Interviewer: This site mixes charged and nonpolar side chains on a largely helical surface, so a binder must bury the greasy parts without stranding the charges. The target is an HTH cro/C1-type domain-containing protein from Cytophagales: MPNHKNKDTEVTTPEAEKHILRQLSEPVSRVFIAMRKEKGYTSYESFAFDVDFPRAQYWRVETGRHNLTLRTLARLLAIHDVPVVQFLRHVIAEHEAMYPPSKMAGRPSKE

The starting binder is a 113-residue nanobody: QVQLVESGGGLVQPGRSLRLSCAASGYTLRFDAVAWYRQAPGKQRELVASITFAGTINYADSVKGRFTISRDNGKNTVYLQMNSLKPEDTAVYYCNVPFKDYWGQGTQVTVSS

In silico complex, binder last:
Amino acid sequence: MPNHKNKDTEVTTPEAEKHILRQLSEPVSRVFIAMRKEKGYTSYESFAFDVDFPRAQYWRVETGRHNLTLRTLARLLAIHDVPVVQFLRHVIAEHEAMYPPSKMAGRPSKE
Amino acid sequence: QVQLVESGGGLVQPGRSLRLSCAASGYTLRFDAVAWYRQAPGKQRELVASITFAGTINYADSVKGRFTISRDNGKNTVYLQMNSLKPEDTAVYYCNVPFKDYWGQGTQVTVSS
Repeated sequence: MPNHKNKDTEVTTPEAEKHILRQLSEPVSRVFIAMRKEKGYTSYESFAFDVDFPRAQYWRVETGRHNLTLRTLARLLAIHDVPVVQFLRHVIAEHEAMYPPSKMAGRPSKE
Repeated sequence: QVQLVESGGGLVQPGRSLRLSCAASGYTLRFDAVAWYRQAPGKQRELVASITFAGTINYADSVKGRFTISRDNGKNTVYLQMNSLKPEDTAVYYCNVPFKDYWGQGTQVTVSS
């Protein structure tokens, strides 16, 4: 059965893809937690309730355990009233802090 | 007009402490990453500490355990608490908003007996 693939879900997530997904999702989750706290919510449950967002889905957003769709991202950014570019800057900064260059928290790459 | 102003530098003896401040006008520091850099004479500018919007902090190995970066949202100010100062900490210290390439004028810290 050379063309038979019985494990569709596992074939679609190779080792490199899982690593990249984690690098994308973890900084995004941290930024959403910070934006929630900026609105004065100490609990993800109270935030999700007040903005009429499914609690379990929002928990997955904040814990990095969900493949966030662009539609869900747009909905959350609209709720926070955050421009897309500003959100992306937050994610970039968070990513760089979590995954610094191979040398120490090194000097800026300007000349 | 955006302006970053560092303050709190000075001449201190080894083992003493200083607290640097970076106050912004024309820009809200709370919504961006902020970093402290230092430059000693004849050396390249180096990252000392940084803090992100989400509160993730990094330190250069040479200052870990001695320096603390913090943010006061109500005062639009970022601080660098520098404890157990050593002569090798002598430098001009700058605050910076990396994505905007905003820099302060710097404040001199000199650690000498």

How do they meet?

Designer: All structures and outcomes here are computed predictions, untested by experiment. Numbering is sequential along each chain. The binder's CDR1 meets target E38, CDR2 spans the helical stretches around target A34 and E94, and CDR3 lies by target R89.

Interviewer: Is there any binding benefit from F31→V/T56→I?

Designer: None; it's a large predicted liability. Originally, binder F31 rests against target E38, while binder T56 hydrogen-bonds to target R30 and E94. Isoleucine cannot make those side-chain bonds, which may be why no reliable pose emerges, though either replacement could contribute.

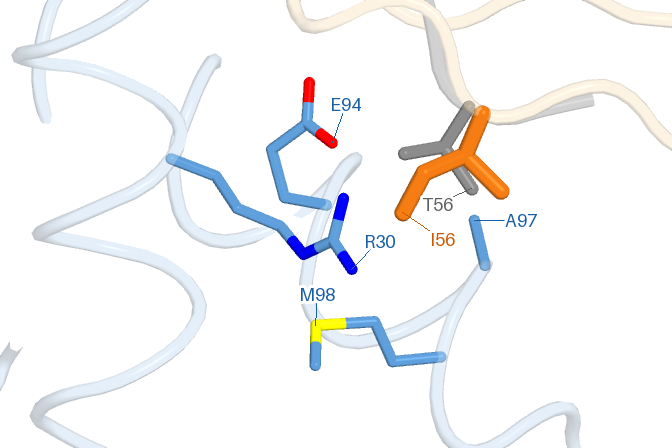
T56→I is shown with the old side chain gray, the new one orange, and target R30, E94, A97 and M98 blue. Dashes in these pictures mark polar contacts in a single prediction; the description keeps to bonds found in a majority of the models.

Interviewer: What verdict would you give F31→L/F53→H?

Designer: Unfavourable; predicted binding drops sharply. In CDR2, F53 nestles against target A34, M35 and H90. Smaller, more polar histidine may suit that patch poorly, but the variant cannot be placed with confidence.

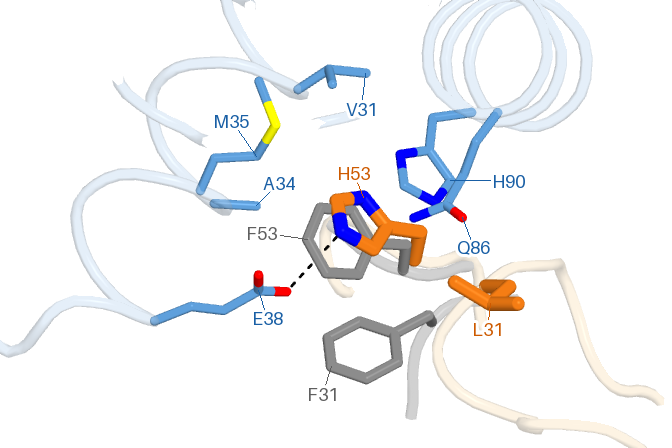
F53→H and F31→L are shown with target A34, M35, E38 and H90.

Interviewer: Does F53→S/A54→V/Y59→F make the binder stickier?

Designer: No, far less sticky in the prediction, with no dependable pose. Binder A54 touches target R30, while binder Y59 has no steady contact. Losing the F53 ring is a plausible cause, though these CDR2 replacements aren't separated.

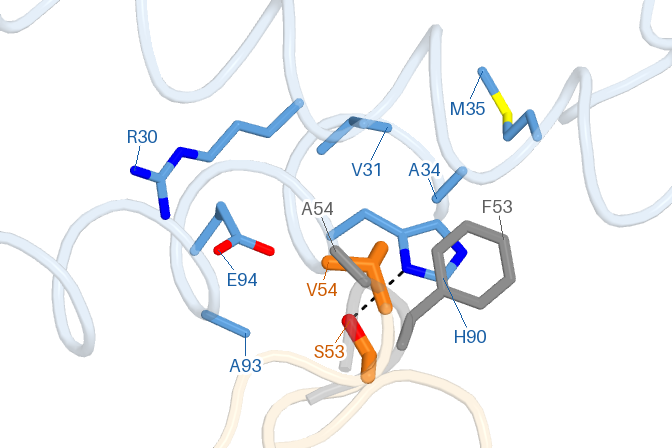
A54→V and F53→S appear beside target R30, A34, M35 and H90.

Interviewer: Gain, loss or no change from A54→V/K100→Y?

Designer: Essentially no predicted change. Valine keeps target R30 and adds V31, A34 and E94. In CDR3, tyrosine replaces a like-charge encounter with target R89 by packing and a hydrogen bond. But the pose shifts: binder T56 loses its bond to target R30, and binder F99 leaves target I92 and A93. These effects may cancel, and the starting design remains the running best.

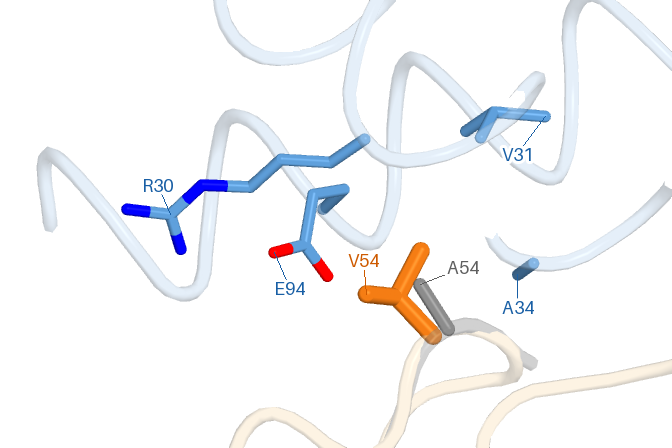
A54→V is shown with target R30, V31, A34 and E94.

Interviewer: Does F31→Y/A54→I/N58→Q retain, exceed or fall short of the running best's binding?

Designer: It's predicted to fall far short. Binder N58 hydrogen-bonds to the backbone of target A97, and longer glutamine might overshoot. Every replacement adds bulk, but without a trustworthy pose, crowding is only a guess.

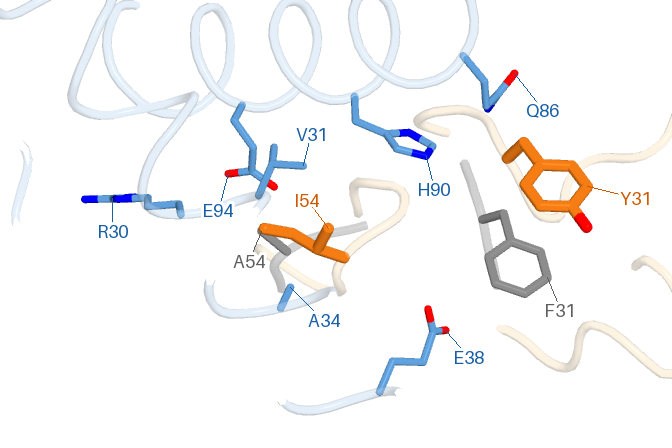
A54→I and F31→Y appear with target R30, A34, E38 and H90.

Interviewer: Is complex formation favoured or disfavoured by F53→I/A54→Y?

Designer: Strongly disfavoured, as modelled, and the placement is uncertain. Branched isoleucine may not reproduce a flat ring's fit against target M35 and H90, while tyrosine needs much more room than alanine beside target R30.

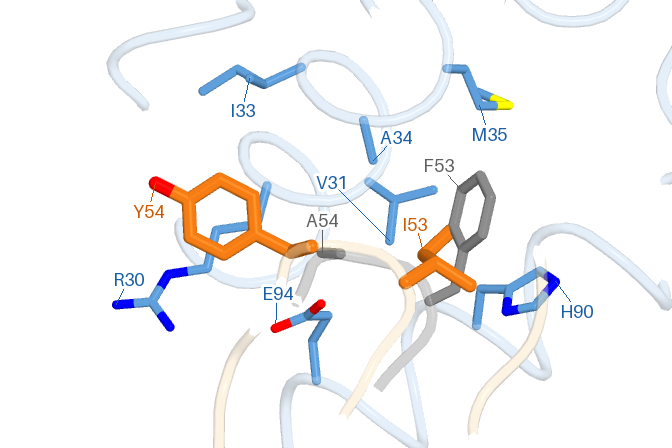
F53→I/A54→Y is shown with target R30, A34, M35 and H90.

Interviewer: Any binding benefit from R30→H/F99→W?

Designer: No predicted benefit, no harm. Binder R30's salt bridge to target E38 becomes a hydrogen bond. Tryptophan keeps target R89 and I92 but loses A93, as does binder T52. The pair seems tolerated, but isn't carried forward.

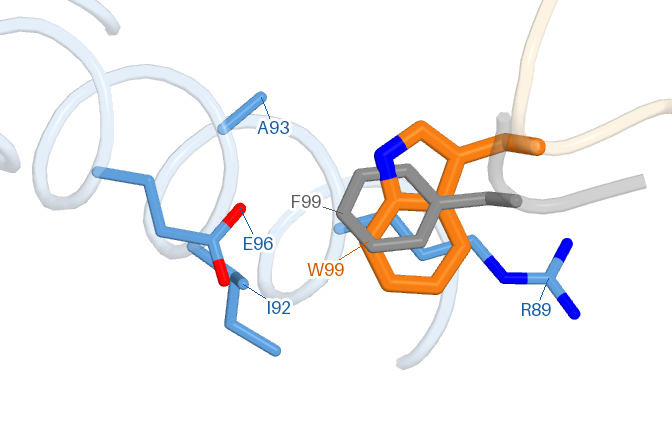
F99→W appears beside target R89, I92, A93 and E96.

Interviewer: What's your verdict on F31→L/D32→G/P98→R?

Designer: Favourable; predicted binding goes up. In CDR3, P98 has no steady contact, whereas arginine forms a salt bridge with target E96. In CDR1, leucine still leans on target E38, and position 32 has no lasting contact either way. Binder F99 loses target A93. The new charge pair is the likeliest explanation, though it isn't isolated. All three replacements enter the running best.

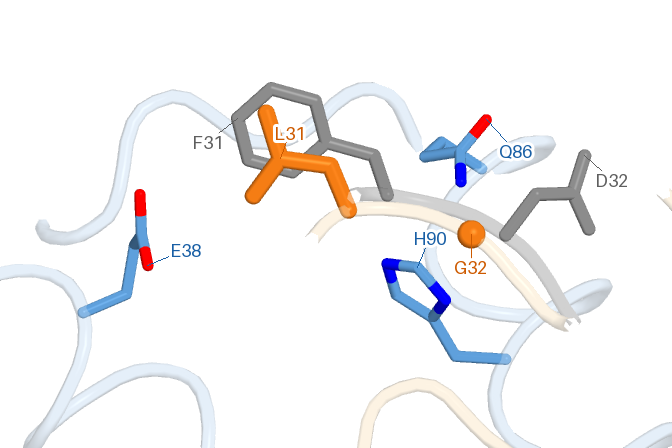
F31→L and D32→G are shown with target E38, Q86 and H90.

Interviewer: Does N58→Y/F99→H make that design stickier?

Designer: Yes, it's predicted to be stickier. Binder N58 by now only grazes the target, whereas tyrosine lies against target A97 and the loop residue P100. Histidine gives up target R89, keeps I92, regains A93 and hydrogen-bonds to E96, which phenylalanine's ring cannot do. The pose shifts, and binder T52 gains packing against target E94. Either replacement may help, and both are carried forward.

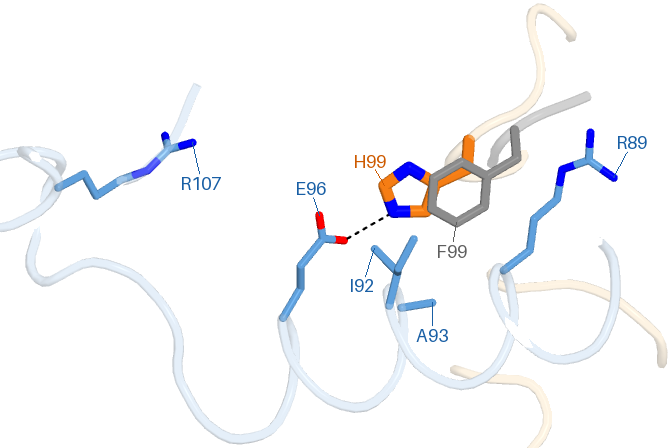
F99→H appears with target R89, I92, A93 and E96.

Interviewer: Gain, loss or no change from R30→N/T52→V/Y58→L?

Designer: A large predicted loss, with no convincing pose. Asparagine lacks the charge that pairs with target E38, valine lacks threonine's hydroxyl for target E94, and leucine lacks the ring covering target A97 and P100. Any of these could matter.

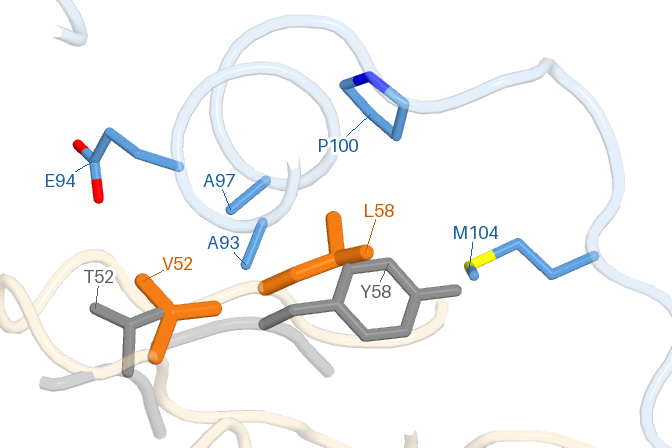
T52→V and Y58→L are shown with target A93, E94, A97 and P100.

Interviewer: Does L31→Y/F53→I/Y58→R match, exceed or fall short of the running best?

Designer: Its computed binding falls far short. This step alters packing against target E38, the M35 patch and P100 together. Removing both CDR2 rings may be costly, but the new contacts can't be reliably assigned.

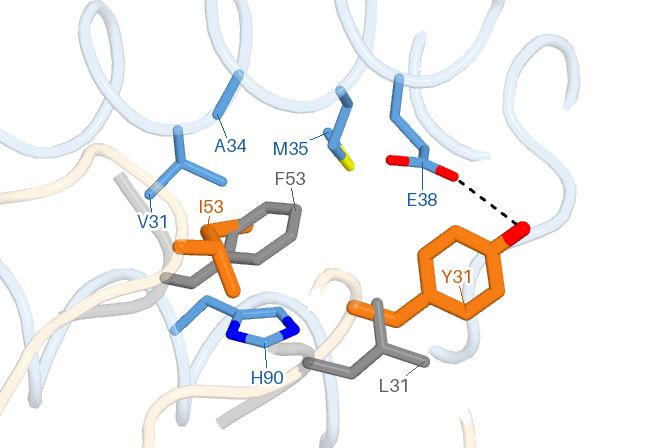
F53→I and L31→Y appear beside target A34, M35, E38 and H90.

Interviewer: Does Y58→R/R98→Q/H99→F favour or disfavour the complex?

Designer: It's predicted to disfavour it. In a shifted pose, binder R58 touches target P100 and M104 but leaves A97. Glutamine only brushes target A93, and phenylalanine lies against target R89, I92 and A93. Both polar links to target E96 vanish, which probably contributes.

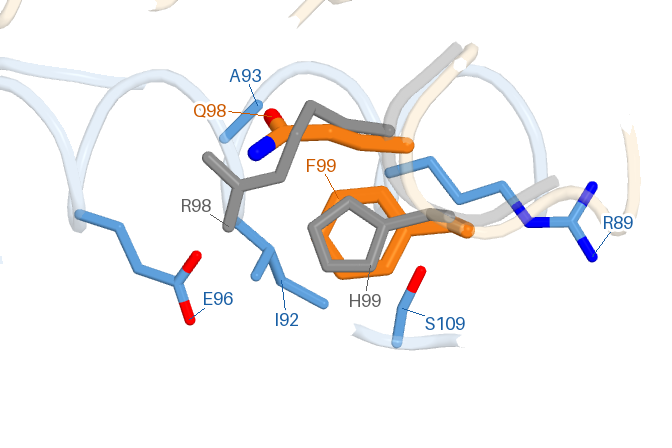
H99→F and R98→Q are shown with target R89, I92, A93 and E96.

Interviewer: Does binding benefit from R30→T/A33→V/Y58→P?

Designer: No, it's a major liability in the prediction. Threonine loses the salt bridge to target E38, and proline keeps target A97 but not P100. As the pose moves, binder T52 and H99 lose packing. Binder V33 settles against target A93, binder F53 adds target V31, and binder L31 gains a backbone hydrogen bond with target H90, apparently without compensating.

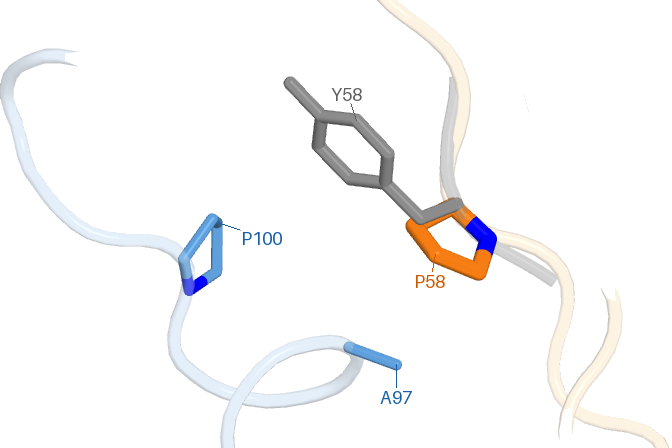
Y58→P appears beside target A97 and P100.

Interviewer: How would you judge R30→Y/F53→L?

Designer: Unfavourable; expected binding falls steeply, and no credible pose emerges. Tyrosine cannot form the salt bridge with target E38. Leucine stays greasy but may be the wrong shape for target A34, M35 and H90.

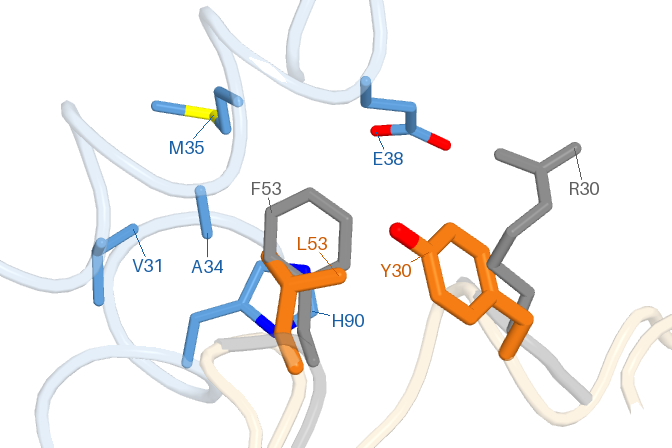
F53→L and R30→Y are shown with target A34, M35, E38 and H90.

Interviewer: Is the binder stickier with L31→R/A54→M?

Designer: No, much less sticky, as computed. Arginine might seem a natural partner for target E38, which leucine touches, while methionine puts a long chain beside target R30. With the pose unresolved, contacts don't explain the result.

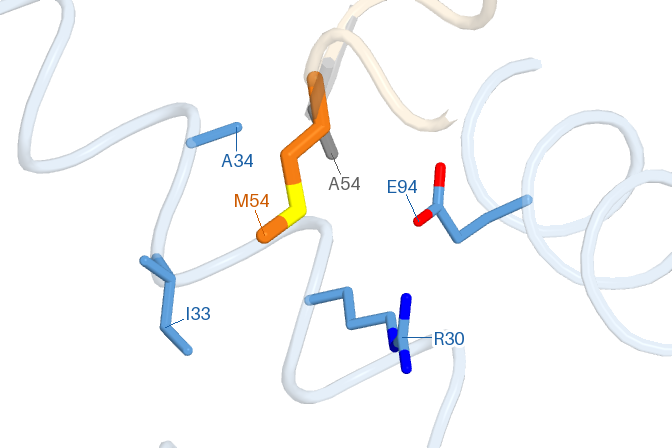
A54→M appears with target R30, I33, A34 and E94.

Interviewer: Gain, loss or no change from L31→T/R98→L?

Designer: A predicted loss. Binder position 31 trades packing against target E38 for a backbone hydrogen bond with target Q86, and binder L98 finds no steady partner. Losing the salt bridge again suggests that target E96 matters.

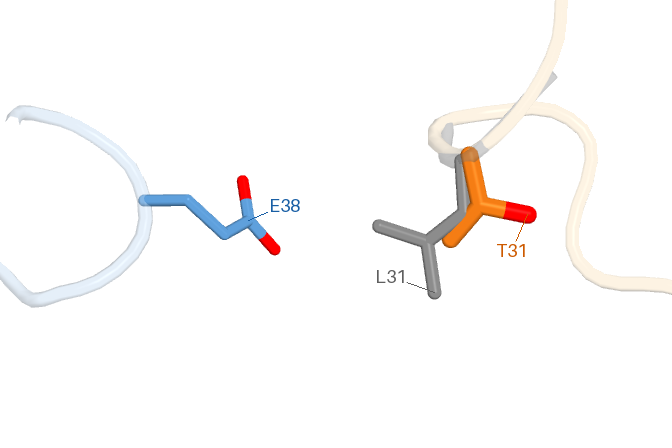
L31→T is shown with target E38.

Interviewer: Does H99→G/K100→D retain, exceed or fall short of the running best's binding?

Designer: It falls short in the prediction. Aspartate turns the like-charge encounter with target R89 into a salt bridge. But glycine merely skims that arginine, surrendering histidine's contacts with target I92, A93 and E96. That loss, or added loop flexibility, may outweigh the new pairing.

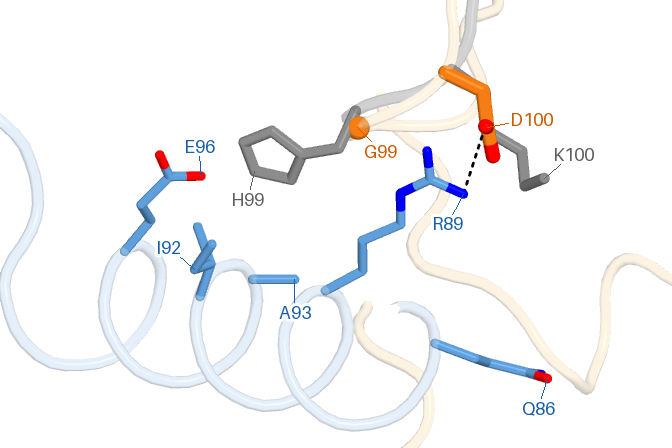
H99→G/K100→D appears with target R89, I92, A93 and E96.

Interviewer: Is complex formation favoured or disfavoured by F53→V/Y58→R/H99→V?

Designer: Heavily disfavoured, by prediction, with no secure placement. The rings facing target M35, P100 and I92 all go, along with histidine's hydrogen bond to target E96, so the cost may be shared.

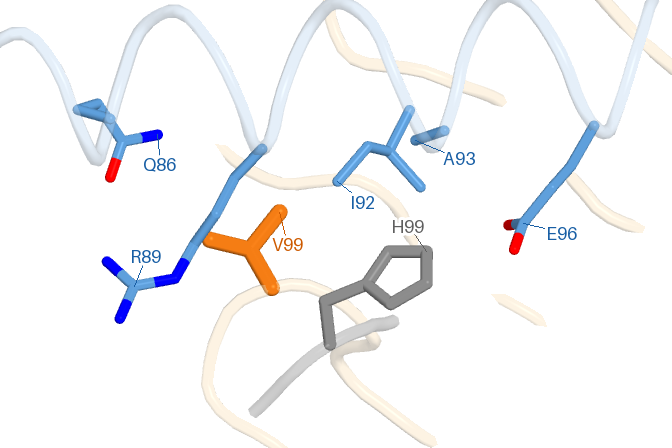
H99→V is shown with target R89, I92, A93 and E96, with the variant laid onto the earlier design's pose.

Interviewer: Which design is best overall?

Designer: The one carrying F31→L/D32→G/N58→Y/P98→R/F99→H. Its predicted binding is far better than the starting design's, with moderate confidence in the interface. Its sequence is: QVQLVESGGGLVQPGRSLRLSCAASGYTLRLGAVAWYRQAPGKQRELVASITFAGTIYYADSVKGRFTISRDNGKNTVYLQMNSLKPEDTAVYYCNVRHKDYWGQGTQVTVSS

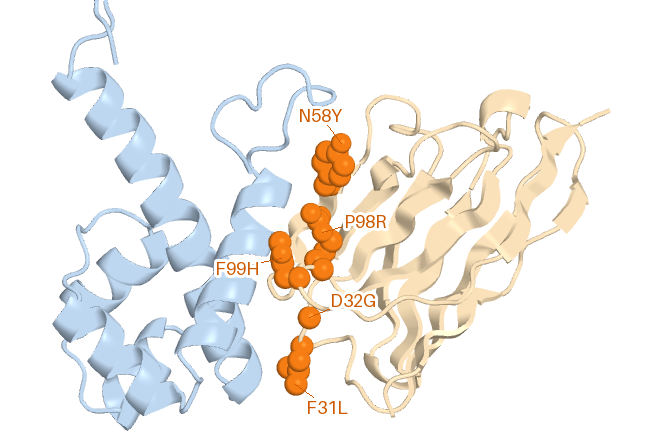
The final complex shows the target in pale blue and the binder in pale orange, with side chains that differ from the start as orange spheres.

Interviewer: What does this target want from a binder?

Designer: The predictions favour partners for its glutamates: binder R30 for target E38, the hydroxyls of binder T52 and T56 for target E94, and binder R98 and H99 for target E96. They also favour aromatic packing, with binder F53 against target A34, M35 and H90, and binder Y58 over target A97 and P100. Leucine serves at binder position 31, and a small side chain at 54.

They argue against replacing binder F53, putting large residues at 54, or giving up the bonds to target E96. Relieving the like charges at binder K100 brings no net gain in the combinations tried. Since every step combines replacements, each single-position preference remains an inference.